Researcher: The target is bacterial single-stranded DNA-binding protein: MVYVAAETNIRYKGEAMNNCMLTGYLYDDPTIERDEYSEYCEFTLITYEYVRNKKGKKKRYPTYLRLRAWDSGGRTIAKLGREGMKITVNASARNMEPEDDSVIIFRVNQFDFGCLDKE

The starting binder is an antibody Fv: VH: EVQLQQSGAELVKPGASVKLSCKASGYTFTNHAIHWVKQRPGQGLEWIGLILTLNGKTYYNEKFKTRATLTVDKSSSTAYMQLSSLTSEDSAVYYCARLHSGGDSYFFAVWGTGTTVTVSS VL: QIVLTQSPALMAASPGEKVTITCSVSSSVNSNYLHWYQQKSETSPKPWIYGASNLASGVPIRFSGSGSGTSYSLTISSLEAEDAATYYCQQFSSSTYTFGGGTKLEIK

Where do they meet?

Modeller: The site includes an acidic loop from Met96 to Val103, a stretch from Glu33 to Glu42 containing Tyr37 and Tyr40, and Trp70 with the strand residues Arg66, Arg68, Arg94 and Arg107. Target residues have no prefix, while H: and L: mark the binder's heavy and light chains, each numbered sequentially. All structures and binding effects here come from computation, not measurement.

Researcher: Does H:Ala33Leu, in CDR-H1, loosen the binder's hold?

Modeller: Yes, the predicted hold is much weaker. The alanine rests against Glu97 and hydrogen-bonds to it through the backbone. With leucine, no reliable complex emerges, perhaps because a larger side chain cannot fit so close to the acidic loop.

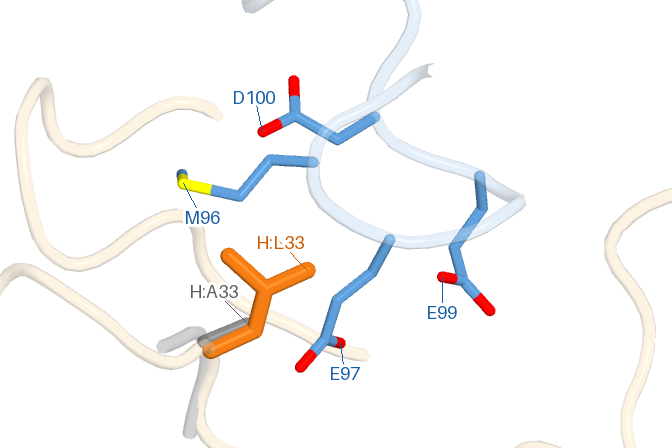
H:Ala33Leu beside Met96, Glu97, Glu99 and Asp100, with the old side chain gray, the new one orange and target residues blue. In every panel, a dashed line is a polar contact in that particular model; the text follows the consensus of the predictions, so the two can differ.

Researcher: Is H:Gly102Lys, in CDR-H3, harmful or helpful?

Modeller: Very harmful, by prediction. The glycine backbone hydrogen-bonds to Ser38 and Trp70, whereas the lysine variant cannot be placed with confidence. Glycine permits tight turns and close approaches that lysine may prevent.

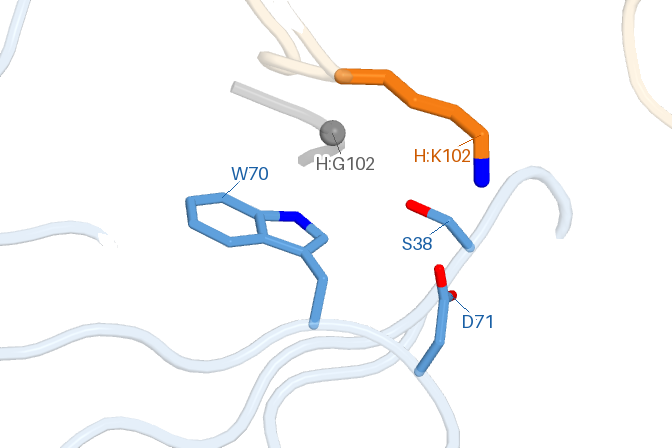
H:Gly102Lys with Ser38, Trp70 and Asp71.

Researcher: Briefly, H:His100Lys in the same loop, and binding?

Modeller: It greatly impairs predicted binding. The histidine only grazes Asp35, Tyr37 and Ser38, and lysine yields no dependable binding arrangement. Such light contacts don't explain the loss, but nearby acidity is evidently no guarantee that a positive charge helps.

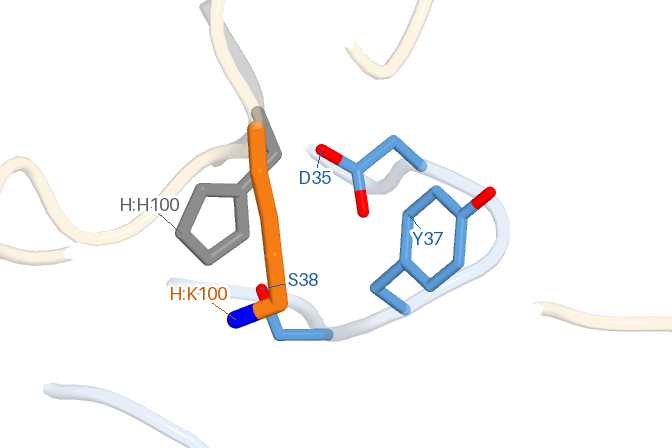
H:His100Lys with Asp35, Tyr37 and Ser38.

Researcher: Does H:Tyr27Phe, in CDR-H1, make a better or a worse binder?

Modeller: A far worse one, as modelled. The tyrosine scarcely reaches Glu33, yet removing its hydroxyl leaves the complex uncertain. The hydroxyl might support the shape of CDR-H1, though the contacts cannot establish that.

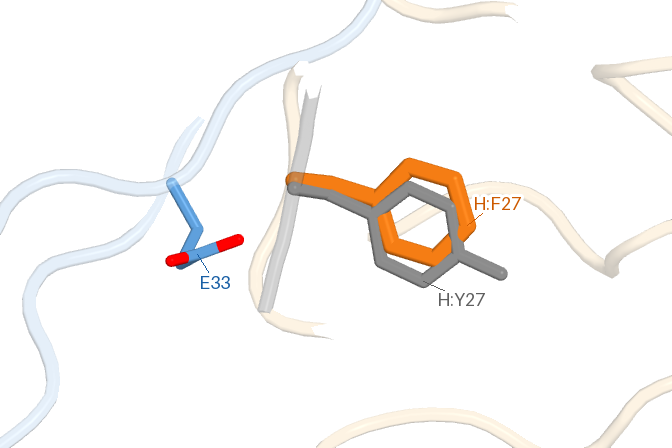
H:Tyr27Phe with Glu33.

Researcher: How does H:Phe107Ile, in CDR-H3, alter recognition of the target?

Modeller: Predicted recognition worsens sharply. The phenylalanine lies against Tyr37, as do H:Ala109, L:Pro47, L:Ala56 and L:Ser57. Isoleucine gives no trustworthy structure, suggesting that a branched hydrophobic group cannot replace the flat ring in this cluster.

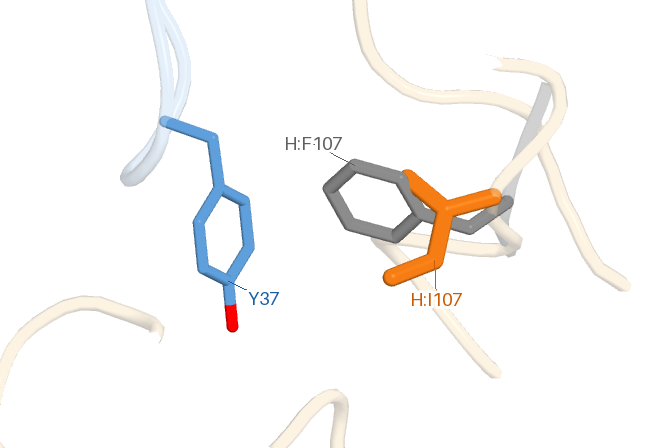
H:Phe107Ile with Tyr37.

Researcher: Does L:Ser95Met, in CDR-L3, weaken the hold?

Modeller: No, the predicted hold becomes firmer. Serine's side-chain hydrogen bond to Glu99 goes, but methionine keeps the backbone bond and packing there and also reaches Asp100. That broader packing plausibly outweighs both the lost bond and a lost contact between L:Ser57 and Glu36. This variant replaces the starting design as the current lead.

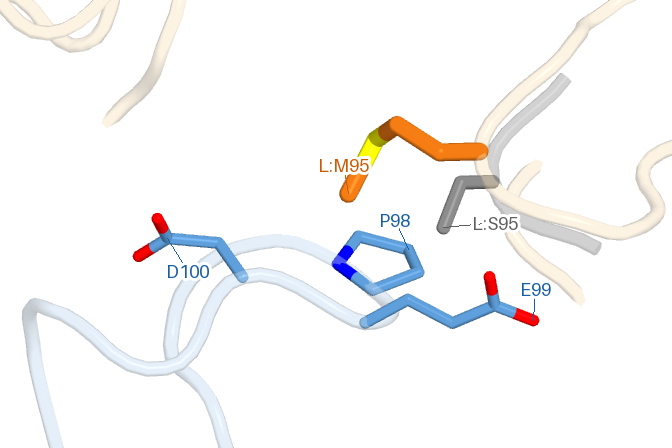
L:Ser95Met with Pro98, Glu99 and Asp100.

Researcher: On that lead, does H:Ala33Lys help or harm?

Modeller: It is predicted to harm binding severely. Alanine sits against Glu97, and although lysine could in principle pair with that acid, no convincing complex results. Since leucine also fails, limited room is the likeliest shared cause.

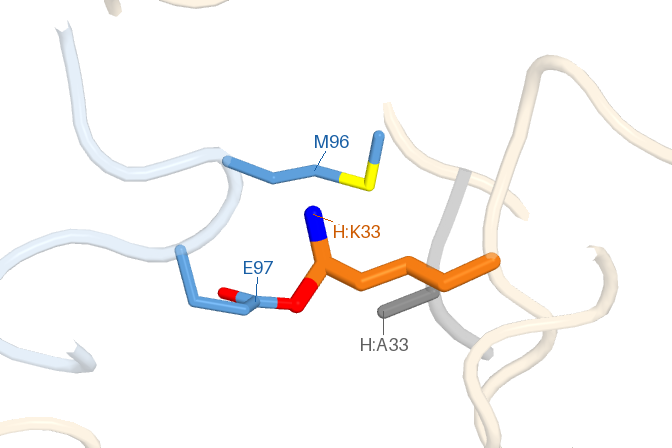
H:Ala33Lys with Met96 and Glu97.

Researcher: In brief, what does L:Tyr97Phe, in CDR-L3, do to binding?

Modeller: It impairs computed binding. In the current lead, this tyrosine hydrogen-bonds to the target's Glu97, while phenylalanine lacks the hydroxyl and merely brushes Pro98. H:Ala33 regains its backbone bond to Glu97, apparently without making up the difference.

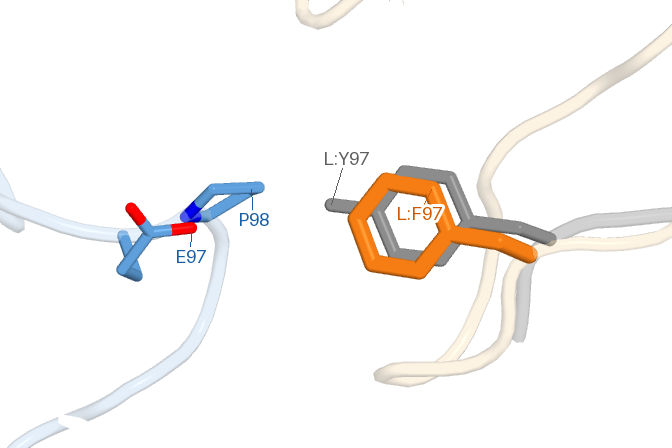
L:Tyr97Phe with the target's Glu97 and Pro98.

Researcher: Is the binder better or worse with H:Tyr106Met, in CDR-H3?

Modeller: Neither; it stays comparable in the predictions. Both side chains press against Pro98, and the H:Ala33 backbone bond to Glu97 returns. A flexible nonpolar chain seems to cover the proline about as well as a ring. The current lead keeps tyrosine.

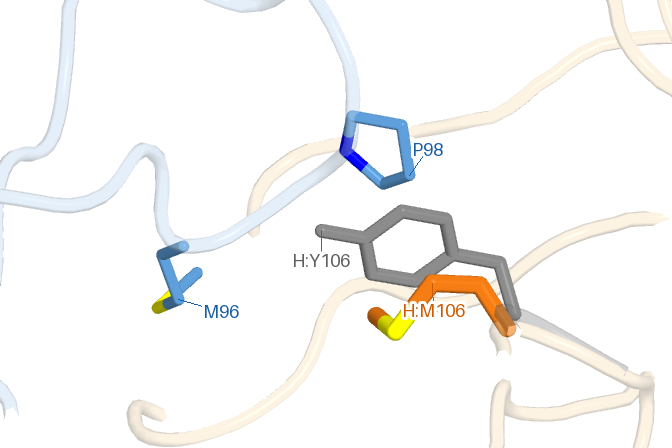
H:Tyr106Met with Met96 and Pro98.

Researcher: How does recognition respond to H:Ser101Thr, also in CDR-H3?

Modeller: Modelled recognition is essentially unchanged. Threonine preserves serine's side-chain hydrogen bond to Asp35, backbone bonds to Asp35 and Trp70, and contact with Tyr40, consistent with their shared hydroxyl chemistry. It adds packing against Arg34 and Asp35, while H:Asn31 loses its bond to Glu42. The mutation is not carried forward.

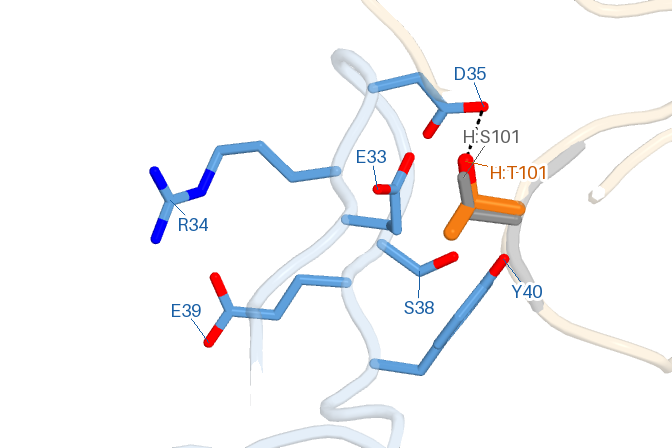
H:Ser101Thr with Arg34, Asp35, Ser38 and Tyr40.

Researcher: Does L:Phe92Val, in CDR-L3, reduce the hold?

Modeller: Yes, the expected hold is greatly reduced. Phenylalanine covers Pro98 and Glu99, but valine hardly reaches Pro98, and H:Leu52 also loses contact with Asp100. The shorter side chain probably leaves a gap against the acidic loop.

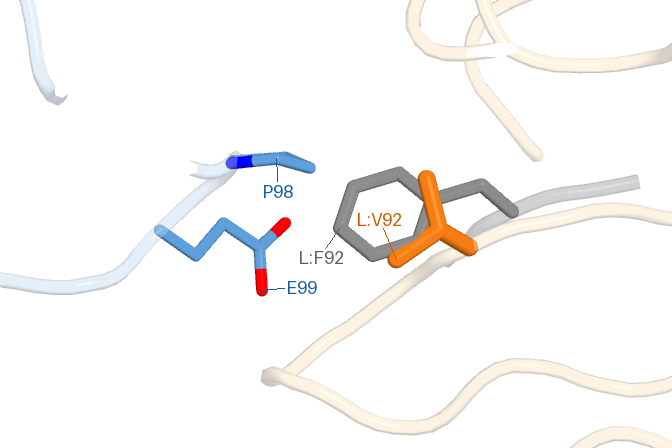
L:Phe92Val with Pro98 and Glu99.

Researcher: Is H:Tyr59Gln, in CDR-H2, harmful or helpful?

Modeller: Harmful, according to the prediction. Tyrosine both lies against Asp100 and hydrogen-bonds to it, whereas glutamine makes only glancing contact. The rigid ring presumably positions its donor where glutamine does not. Packing gained by H:Lys57 against Ser102 and L:Ser57 against Glu36 fails to compensate.

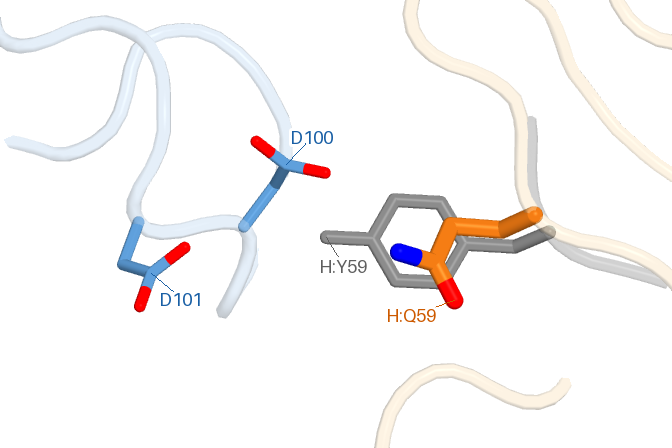
H:Tyr59Gln with Asp100 and Asp101.

Researcher: Briefly, H:Gly103His in CDR-H3, and binding?

Modeller: No appreciable effect is predicted. The backbone bond to Arg94 survives, histidine settles against Trp70 and Arg107, and L:Ser57 gains packing and a hydrogen bond with Glu36. There seems to be room here, but the contacts don't explain why these additions bring no benefit. Glycine stays.

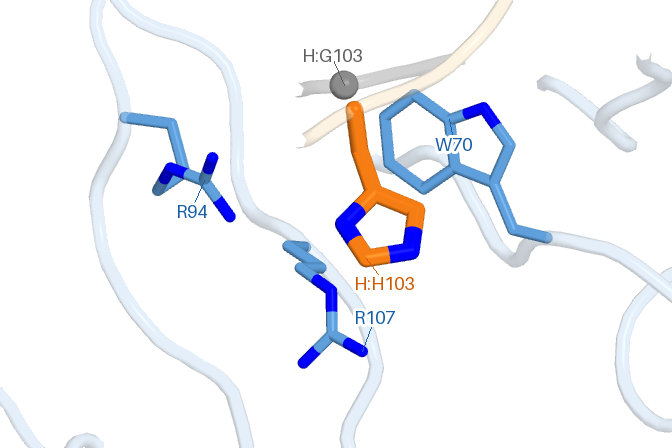
H:Gly103His with Trp70, Arg94 and Arg107.

Researcher: Does H:Leu52Phe, in CDR-H2, give a better or a worse binder?

Modeller: A much worse binder, by prediction. In the current lead, leucine nestles among Glu97, Asp100 and Val103. With phenylalanine, the binder's placement becomes uncertain, possibly because the ring is too wide and rigid for that space.

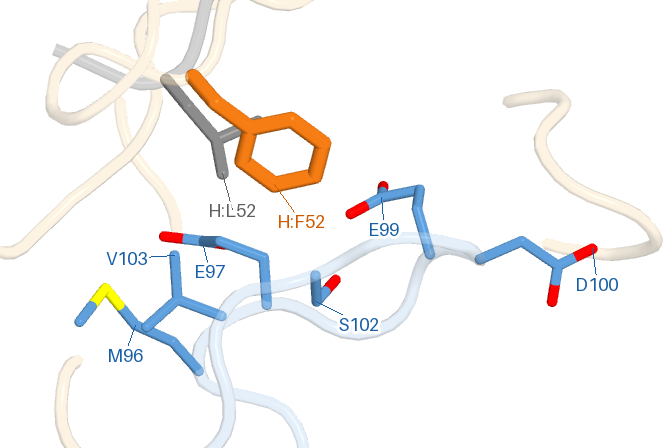
H:Leu52Phe with Glu97, Asp100, Ser102 and Val103.

Researcher: How does L:Phe92Trp alter recognition?

Modeller: Computed recognition worsens greatly. Tryptophan still meets Pro98 and Glu99, and L:Tyr50 gains contact with Tyr37. However, L:Met95 loses its backbone bond to Glu99, and H:Lys57 its salt bridge to Asp100. The larger ring may disturb the fit around the loop. Together with the valine trial, this suggests a narrow size preference.

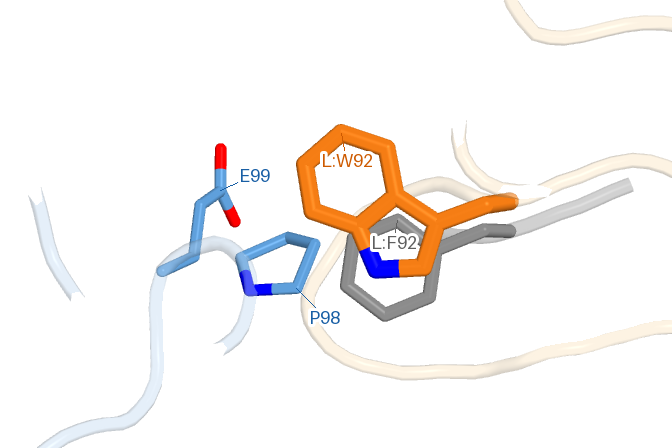
L:Phe92Trp with Pro98 and Glu99.

Researcher: Does H:Ser101Asp loosen the hold?

Modeller: No, the predicted hold is firmer. Aspartate gives up serine's bonds to Asp35 and forms salt bridges with Arg68 and Arg94. It keeps the Tyr40 contact and the backbone bond to Trp70, and now also packs against that tryptophan. Elsewhere, H:His100 bonds to Ser38 in place of H:Gly102, H:Tyr106 bonds to Arg94, and H:Ala33 recovers its bond to Glu97. Since neutral threonine makes little difference, charge pairing is the likely benefit. This mutation joins the current lead.

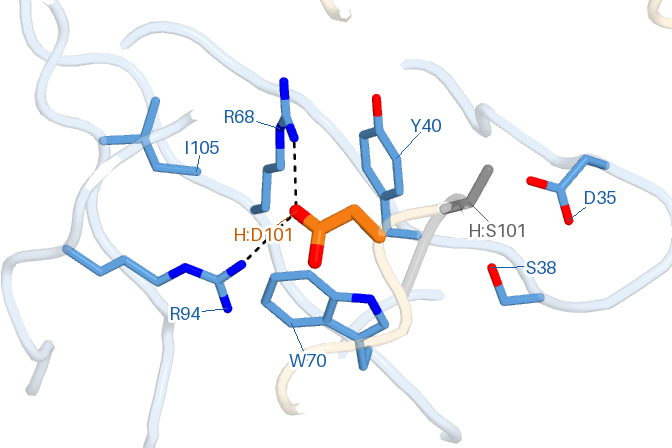
H:Ser101Asp with Asp35, Tyr40, Arg68, Trp70 and Arg94.

Researcher: Which design is best overall?

Modeller: The one combining L:Ser95Met and H:Ser101Asp, predicted to bind far better than the start: VH: EVQLQQSGAELVKPGASVKLSCKASGYTFTNHAIHWVKQRPGQGLEWIGLILTLNGKTYYNEKFKTRATLTVDKSSSTAYMQLSSLTSEDSAVYYCARLHDGGDSYFFAVWGTGTTVTVSS VL: QIVLTQSPALMAASPGEKVTITCSVSSSVNSNYLHWYQQKSETSPKPWIYGASNLASGVPIRFSGSGSGTSYSLTISSLEAEDAATYYCQQFSSMTYTFGGGTKLEIK

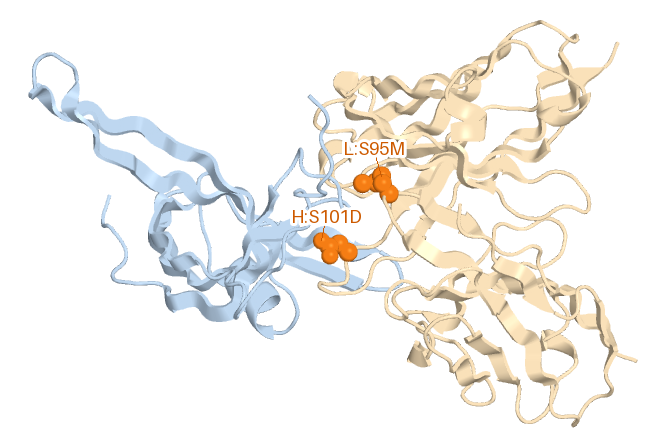
The whole final complex, with the target pale blue, the binder pale orange and the side chains changed by L:Ser95Met and H:Ser101Asp as orange spheres.

Researcher: What does this target want from a binder?

Modeller: The predictions favor a carboxylate at H:101, facing Arg68 and Arg94, and methionine's longer reach at L:95, across Glu99 and Asp100. Around the acidic loop, they favor closely matched sizes, with small H:Ala33, aliphatic H:Leu52 and the single ring of L:Phe92, plus the hydroxyl-bearing rings of H:Tyr59 and L:Tyr97 for Asp100 and Glu97. They also favor aromatic H:Phe107 against Tyr37, and keeping H:Tyr27, H:His100 and H:Gly102, for less certain reasons. H:103 tolerates histidine and H:106 methionine, though both results precede the aspartate at H:101.

They argue against adding bulk at H:33, H:52 or L:92, shrinking L:92, and introducing lysine merely because much of the site is acidic. Added charge appears to pay where it has both a partner and room to fit.